Student: The target is a DAN domain-containing protein from Neoptera, with this sequence: MLLRSLMLLISLSYVLAADSWRKPGCHRIGHTRNISIPDCVEFKITTNACRGFCESWSLPSIMLGFKRHPVTSLGQCCNIMESEDVPVKVLCLDGERNLIFKSAISCACYHCQKE

The starting binder is this nanobody: QVQLQESGGGLVQPGGSLRLSCAASGFTFSDYSMNWVRQAPEKGLEWVSAINISGNKKYYKDSVKGRFTVSRDNAKNTLYLQMNSLKPEDAAQYYCAKIEYDVGGIIIYRGQGTQVTVSS

This is the structural model for those sequences.
Amino acid sequence: MLLRSLMLLISLSYVLAADSWRKPGCHRIGHTRNISIPDCVEFKITTNACRGFCESWSLPSIMLGFKRHPVTSLGQCCNIMESEDVPVKVLCLDGERNLIFKSAISCACYHCQKE
Amino acid sequence: QVQLQESGGGLVQPGGSLRLSCAASGFTFSDYSMNWVRQAPEKGLEWVSAINISGNKKYYKDSVKGRFTVSRDNAKNTLYLQMNSLKPEDAAQYYCAKIEYDVGGIIIYRGQGTQVTVSS
């Protein structure tokens, strides 16, 4: 009885830890890209991105006889809120090039941005 | 863990030739561009040459262009530098390098290096 209870508690702890990365929200995560610029040395760079799930709502519209859409939808996007510069010096056939990459400092669910 | 082992250095006379080798392990060699860098006494690291993943594009510092040839054998996880017409200013510790970047800046993985000495 005591051994089986301990095994169950250990299993529950493992399951809860394994699911923690799936929590709702917008999280900062490392992201590695392979950069290939013509006539320059190829390289990999790791910066921070924002990834996750944000709340959305669909509600029945208030029908006052003039709306065309019976459902109102509201939602948020996982945005980069603050970023920092990551300078890179890369060698090319015409000499050194200075590039600047952006890396996320903070992430949040916020109104979706139009391009 | 990234491991790089340079070999093939030595003492040569001006105008001589050497072939450097670099054995790589601990990472997928064929997924990375590779570099040769060098360091003379009391000087910083100086980039010398690079080669892309497939080996079909090769890059050289102007002062070594035409004299040095970089190559790679992805099946053997090995990087090479053929150095011809060596000059006294080429004398340095030569390193095989895997170079990456992150928010903290440049990350250089290199071995212990191999010494190239050019003297009359």
């Amino acid at each position: 009885m005591l051994l089986r209870s301990l095994m169950l508690l250990i299993s529950l702890s493992y399951v809860l830890a394994a699911d923690s990365w799936r929590k709702p929200g917008c999280h900062r995560i490392g992201h590695t890209r392979n950069i290939s610029i013509p006539d320059c040395v190829e390289f990999k760079i790791t910066t921070n991105a924002c990834r996750g799930f944000c709340e959305s709502w669909s509600l029945p519209s208030i029908m006052l006889g003039f709306k065309r859409h019976p459902v109102t939808s509201l939602g948020q996007c996982c945005n980069i809120m603050e970023s920092e510069d990551v300078p890179v010096k890369v060698l090319c056939l015409d000499g050194e090039r200075n590039l600047i990459f952006k890396s996320a400092i903070s992430c949040a669910c916020y109104h979706c941005q139009k391009e | 863990q990234v491991q790089l082992q340079e070999s093939g250095g030595g003492l040569v006379q001006p105008g001589g030739s050497l072939r450097l080798s670099c054995a790589a392990s601990g990472f997928t060699f064929s997924d990375y561009s590779m570099n040769w860098v060098r360091q003379a006494p009391e000087k910083g690291l100086e980039w010398v040459s690079a080669i892309n993943i497939s080996g079909n594009k090769k890059y050289y510092k102007d002062s070594v262009k035409g004299r040095f040839t970089v190559s790679r054998d992805n099946a053997k996880n090995t990087l090479y530098l053929q150095m011809n017409s060596l000059k006294p200013e080429d004398a340095a510790q030569y390193y095989c390098a895997k170079i990456e970047y992150d928010v903290g800046g440049i990350i250089i993985y290199r071995g212990q290096g191999t010494q190239v000495t050019v003297s009359s």

All structures and binding effects discussed here are computed predictions rather than measurements.

In the binder's CDR3, Glu100 grazes target Lys44 and Asp102 rests against target Thr46. Would E100D/D102Y be a step backward?

Tutor: Yes, predicted binding worsens greatly, and the variant has no reliable placement on the target. One mutation shortens an acid and the other replaces an acid with a ring, but their effects can't be separated here. The starting design remains the running best.

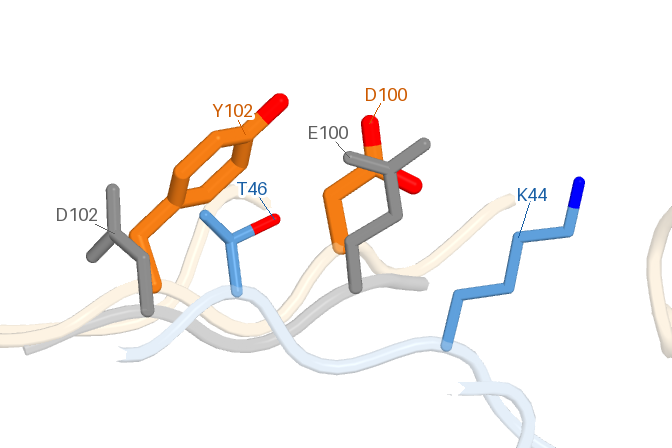
E100D/D102Y is shown near target Lys44 and Thr46, with old side chains gray, new ones orange and target residues blue. Here and below, any dashes link polar atoms that lie close in one sampled model; some don't hold up in repeat predictions, and the text doesn't count them.

Student: Binder Tyr59, in CDR2, lies against target Asp39, Cys40, Val41 and Leu93 and hydrogen-bonds to the Cys40 backbone. Could Y59N boost affinity?

Tutor: No, it is predicted to reduce binding sharply, leaving no clear bound arrangement. Asparagine can form hydrogen bonds, but is probably too small to span two target loops as the ring does.

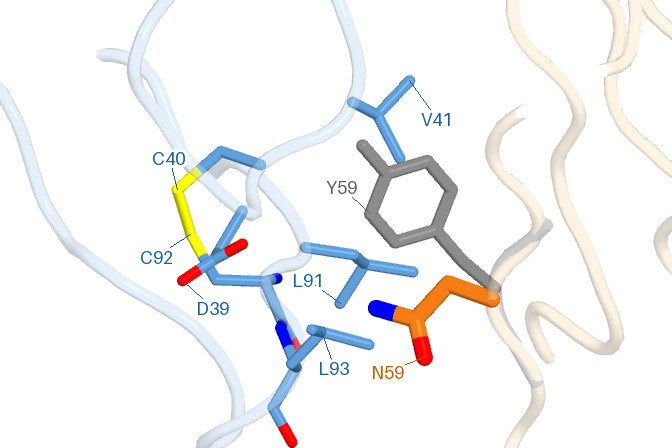
Y59N is overlaid on the earlier pose beside target Asp39, Cys40, Val41 and Leu93.

Student: Does Y59K, which offers those loops a longer side chain, hurt binding?

Tutor: Yes, modelled binding suffers badly, and the pose is uncertain. Lysine might seem a partner for target Asp39, but a flexible, charged chain apparently can't replace a broad aromatic face.

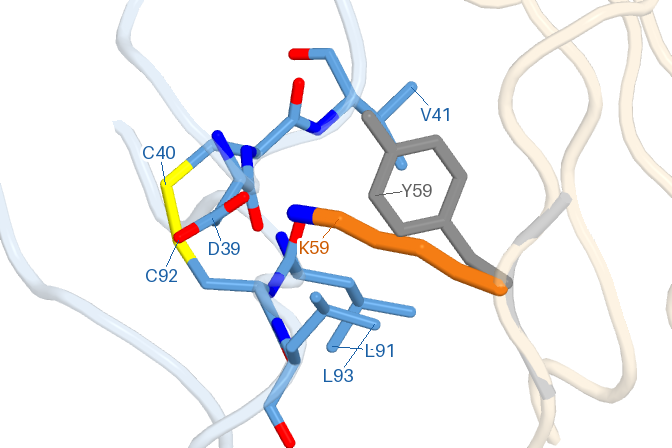
Y59K is overlaid on the earlier pose beside target Asp39, Cys40, Val41 and Leu93.

Student: Binder Tyr101, in CDR3, contacts target Phe43, Ile45 and Val88. It makes backbone-to-backbone hydrogen bonds with target Lys44 and Thr46 and also bonds to the backbone of target Lys89. Would Y101A be a setback?

Tutor: Yes, a large predicted one, with no dependable complex. Alanine retains the backbone groups, so the likely loss is the ring covering those hydrophobic residues, along with its hydroxyl.

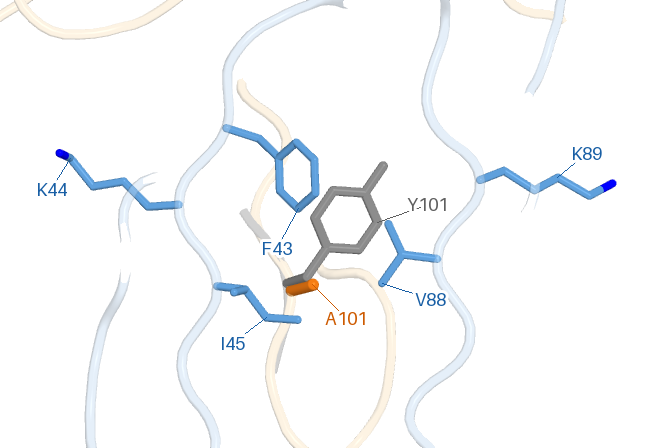
Y101A appears with target Phe43, Lys44, Ile45, Val88 and Lys89.

Student: Also in CDR3, binder Asp102 touches target Thr46, while Ile106 has no lasting target contact. Could D102Y/I106P strengthen binding?

Tutor: Yes, predicted binding improves, and this becomes the running best. Tyr102 lies against Thr46, Pro106 still makes no steady contact, and the binder's framework Trp47 gains contacts with target Lys89, Val90 and Glu96. The ring may cover threonine's methyl group, and proline may stiffen the loop, but neither can be credited alone. Since D102Y also appeared in the first variant, either E100D did the harm there or Pro106 compensates here.

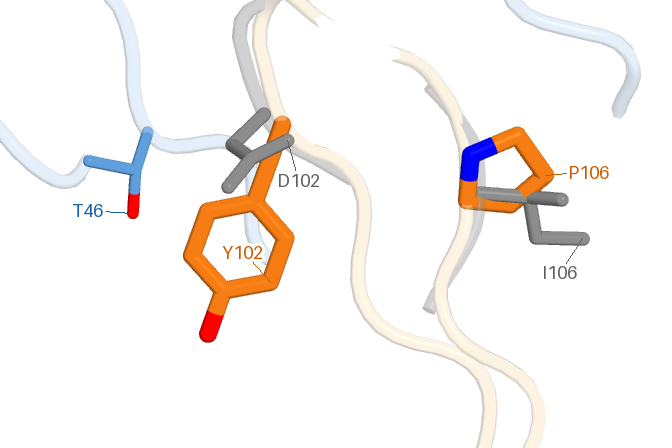
D102Y/I106P appears with target Thr46.

Student: Does Y101K hurt, replacing the binder ring that covers target Phe43, Ile45 and Val88?

Tutor: Yes, computed binding falls steeply, and no trustworthy pose emerges. Burying a charge against that hydrophobic patch is probably costly, on top of losing the ring.

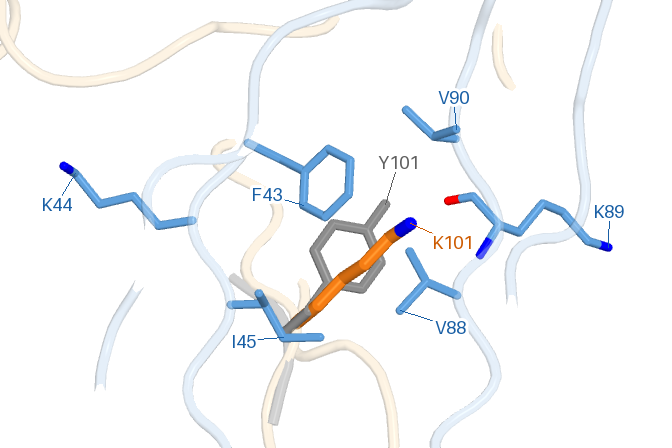
Y101K is superposed on the earlier pose near target Phe43, Ile45 and Val88.

Student: Binder Tyr32, in CDR1, leans on target Lys44, and binder Val103, in CDR3, on target Val86. Would Y32F/V103R be a step backward?

Tutor: Yes, a long one in the prediction, with the docking unresolved. Arginine may be too bulky and polar for a contact between valines, though the loss of Tyr32's hydroxyl could also matter.

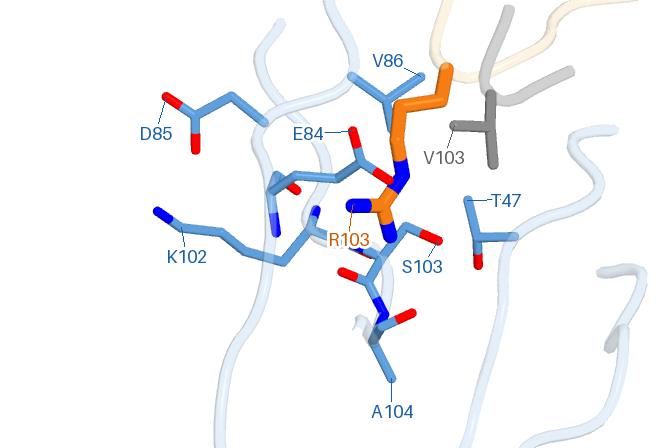
V103R is superposed on the earlier pose near target Glu84, Asp85 and Val86.

Student: The binder's Ser30 in CDR1 and Gly105 in CDR3 make no consistent target contact. Could S30D/G105S raise affinity?

Tutor: No, expected affinity drops greatly, and the binder can't be placed with confidence. The contacts don't explain this. Possibly CDR3 needs a bend that glycine allows.

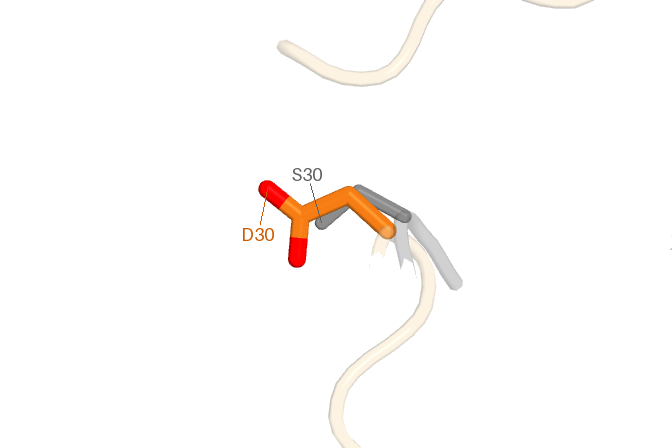
S30D is shown with no target residue close enough to draw.

Student: Binder Tyr59 now touches target Leu91 and Cys92 as well as its earlier partners, and binder Glu100 still brushes target Lys44. Does Y59Q/E100D hurt binding?

Tutor: Yes, the predicted damage is severe, with no settled pose. Losing the ring is a plausible cause, given Y59N and Y59K, but E100D may contribute.

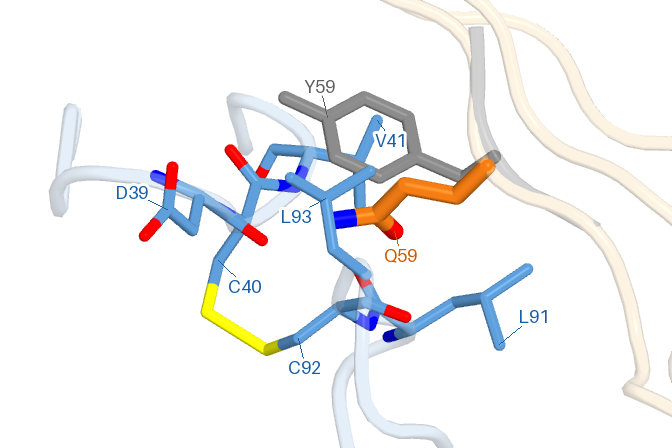
Y59Q is laid onto the earlier pose by target Asp39 to Val41 and Leu91 to Leu93.

Student: Binder Asp31, in CDR1, only skims target Lys44. Would D31G set the binder back?

Tutor: No, it is a predicted step forward and joins the running best. Gly31 likewise only skims Lys44, so the contacts offer no explanation. Glycine may let CDR1 adopt a more comfortable shape.

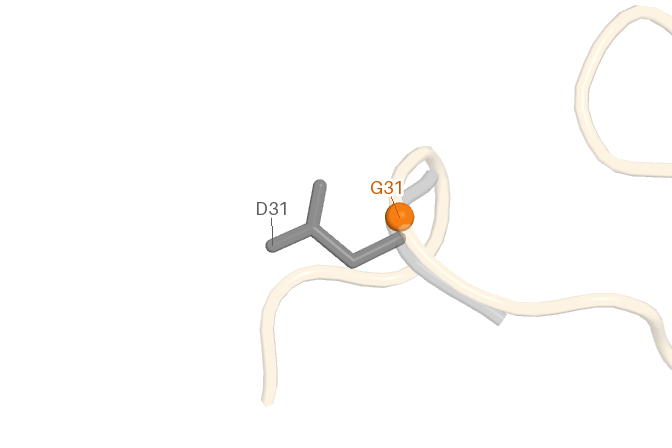
D31G is shown with no target residue near enough to draw.

Student: Binder Ile53, in CDR2, hardly reaches target Glu42. Could I53P boost affinity?

Tutor: Yes, modelled binding strengthens, and the running best takes on this mutation too. Pro53 sits against Glu42, while neighboring binder Asn52 gains both contact with Glu42 and a hydrogen bond to its backbone. Proline restricts the backbone and may hold CDR2 in a shape that fits there.

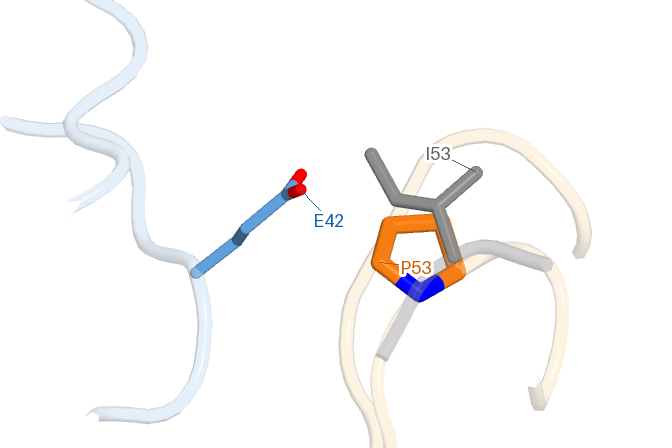
I53P appears with target Glu42.

Student: Binder Tyr32 rests on target Lys44, and binder Ile51, in CDR2, grazes target Val41. Does Y32N/I51V hurt binding?

Tutor: No, predicted binding is essentially unchanged, so the running best stays as it is. Asn32 and the backbone of binder Gly31 hydrogen-bond to Lys44, while Val51 still grazes Val41. The new polar bonds may roughly repay the lost ring contact.

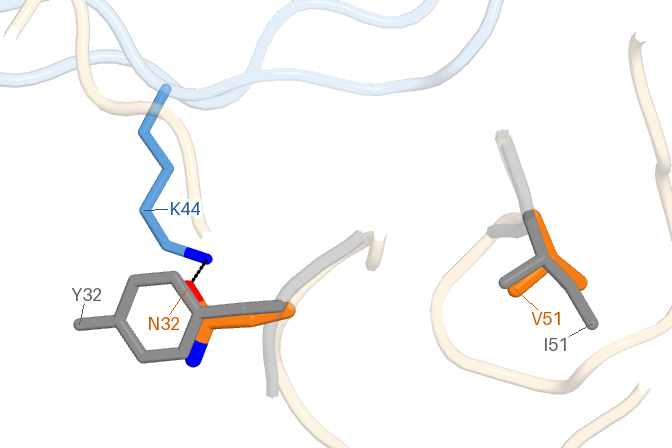
Y32N/I51V appears with target Lys44.

Student: Would Y101T be a step backward, where the binder's tyrosine meets target Phe43, Ile45 and Val88?

Tutor: Yes, computed binding is far weaker, with no convincing placement. Threonine suits strands and carries a hydroxyl, but is probably too short to cover the patch.

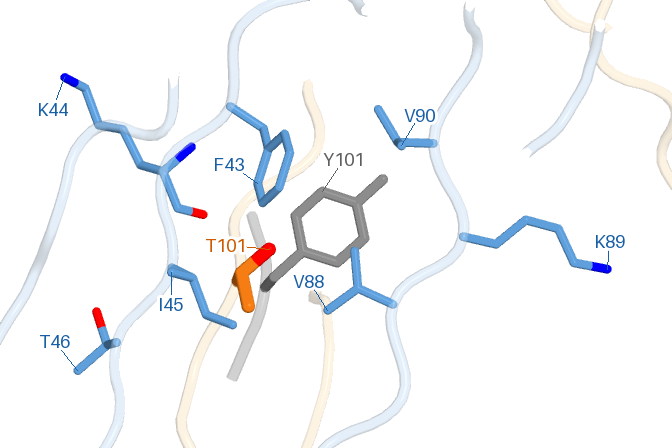
Y101T is overlaid on the earlier pose by target Phe43 to Thr46 and Val88 to Val90.

Student: Binder Pro53 sits against the acidic target Glu42. Could P53R improve binding?

Tutor: No, it is expected to reduce binding. Arg53 forms a salt bridge with Glu42, but also comes close to the positive target Lys44, and binder Asn52 loses its bond to the Glu42 backbone. Repulsion and a looser loop may outweigh the new charge pair.

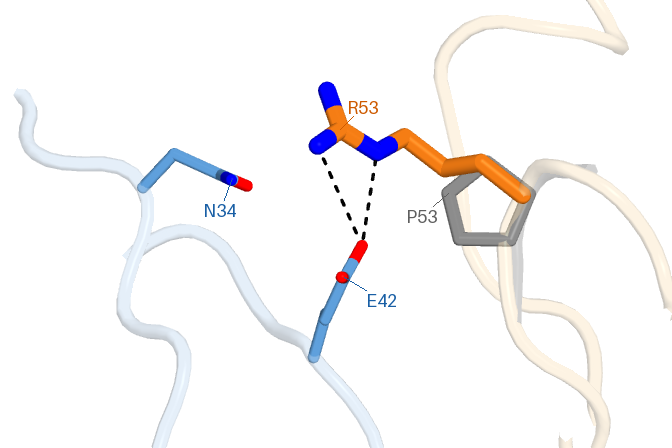
P53R appears with target Asn34 and Glu42.

Student: Binder Ala50, in CDR2, nestles against target Val41 and Leu91. Does A50L hurt binding?

Tutor: Yes, predicted binding drops heavily, and no reliable complex forms. Leucine matches those neighbors chemically, but the space probably fits little more than alanine's methyl group.

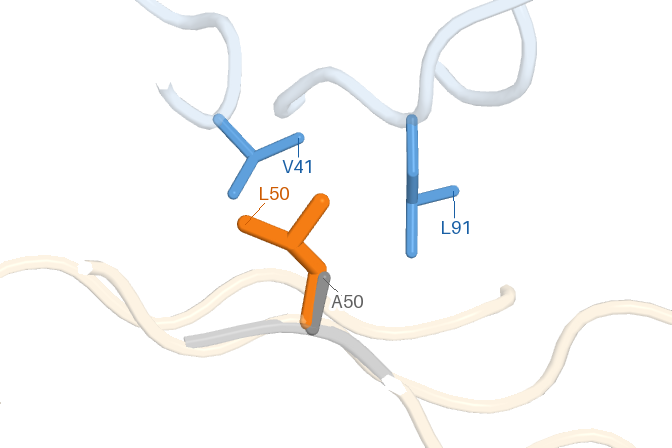
A50L is laid onto the earlier pose beside target Val41 and Leu91.

Student: Binder Ile51 lightly touches target Val41, and binder Tyr101 covers the patch around target Ile45. Would I51F/Y101I be a setback?

Tutor: Yes, a major one in the model, leaving the pose in doubt. Hydrophobicity alone may not replace tyrosine's shape and hydroxyl, although Phe51 could also crowd the binder's own fold.

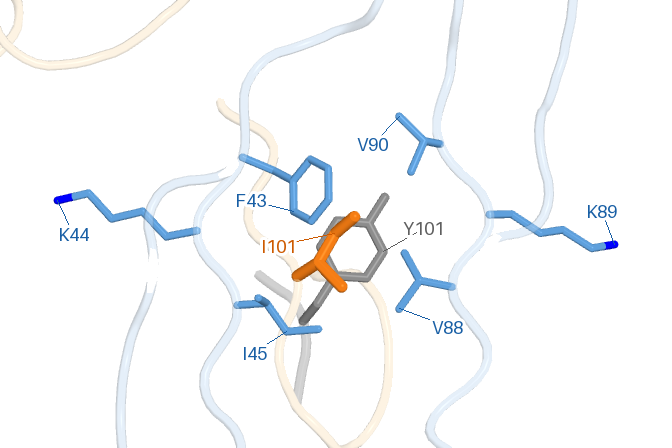
Y101I appears with target Phe43, Ile45, Val88 and Val90.

Student: Binder Tyr32 contacts target Lys44, while binder Asn52 touches target Glu42 and bonds to its backbone. Could Y32W/N52R increase affinity?

Tutor: No, predicted affinity is much lower, without a credible pose. Arginine may be too long to preserve asparagine's hydrogen bond, or tryptophan too bulky. The pair doesn't tell us which.

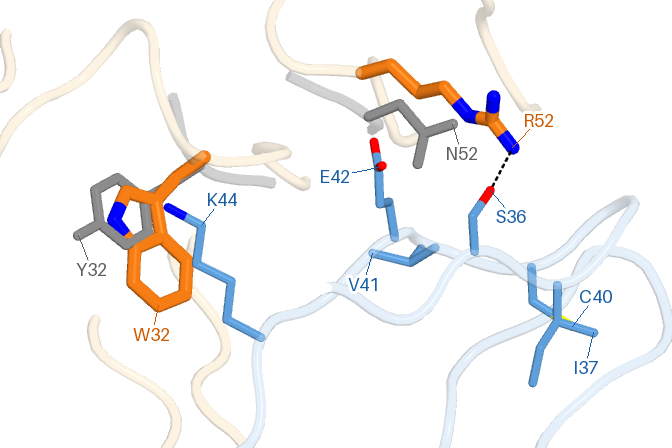
Y32W/N52R appears with target Val41, Glu42 and Lys44.

Student: Does N52H/Y101W hurt, changing the binder residues that meet target Glu42 and the patch around target Ile45?

Tutor: Yes, computed binding is far worse, and the placement is unclear. Even an aromatic replacement may misfit at position 101, but histidine could equally disrupt the bond at position 52.

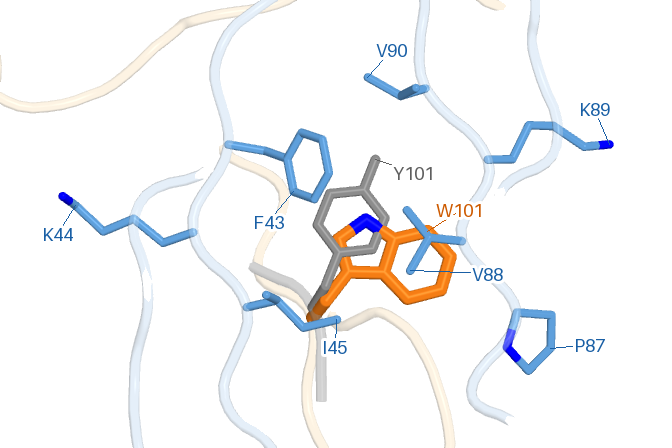
Y101W is superposed on the earlier pose near target Phe43, Ile45, Val88 and Lys89.

Student: Binder Tyr102 lies against target Thr46. Would Y102W be a step backward?

Tutor: Yes, predicted binding worsens. Trp102 keeps the Thr46 contact, and binder Val103 even gains a backbone-to-backbone hydrogen bond with Thr46, so the contacts don't account for the decline. The larger ring may strain the loop.

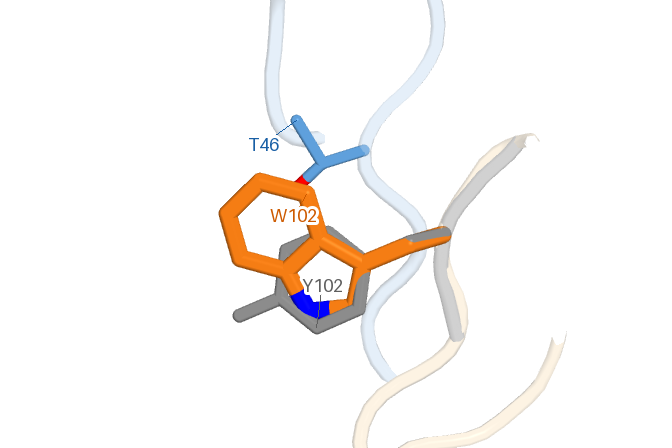
Y102W appears with target Thr46.

Student: Which design comes out best overall?

Tutor: The one carrying D31G/I53P/D102Y/I106P, which has a confidently modelled interface and is predicted to bind far better than the start. Its sequence is: QVQLQESGGGLVQPGGSLRLSCAASGFTFSGYSMNWVRQAPEKGLEWVSAINPSGNKKYYKDSVKGRFTVSRDNAKNTLYLQMNSLKPEDAAQYYCAKIEYYVGGPIIYRGQGTQVTVSS

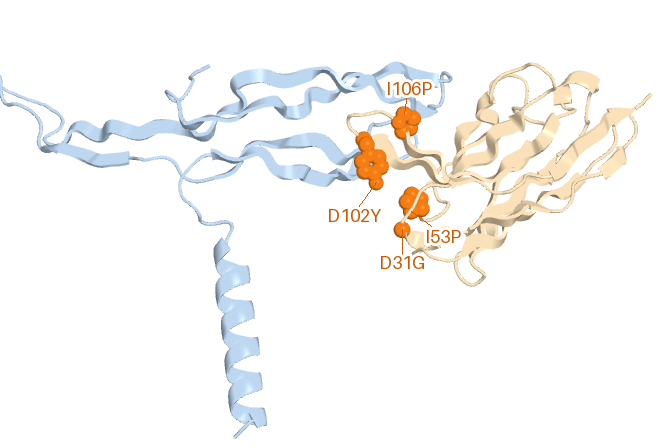
The whole final complex shows the target in pale blue and the binder in pale orange, with side chains that differ from the start as orange spheres.

Student: What does this target want from a binder?

Tutor: The predictions favor two tyrosine anchors. Binder Tyr101 covers target Phe43, Ile45 and Val88 while its backbone pairs with the target strand, and binder Tyr59 bridges the target loops around Val41 and Leu93. Every variant replacing either is predicted to bind far worse.

Around these anchors, they favor a small alanine at binder position 50, and Asn52 with Pro53 against target Glu42. Gly31 helps, as does Tyr102 together with Pro106, perhaps through loop shape. Binder position 32 can meet target Lys44 with tyrosine or, at least alongside Val51, asparagine. The binder's Ser33 and Lys65 bond to the backbones of target Glu42 and Leu93, and its Trp47 and Val103 rest on target Leu91 and Val86, respectively, though no variant isolates their roles.

The predictions argue against shrinking or charging the anchors, adding bulk at position 50, and putting tryptophan at 102. They also caution against judging a mutation by one new salt bridge or hydrogen bond, or assuming that loop residues outside the interface are free to change.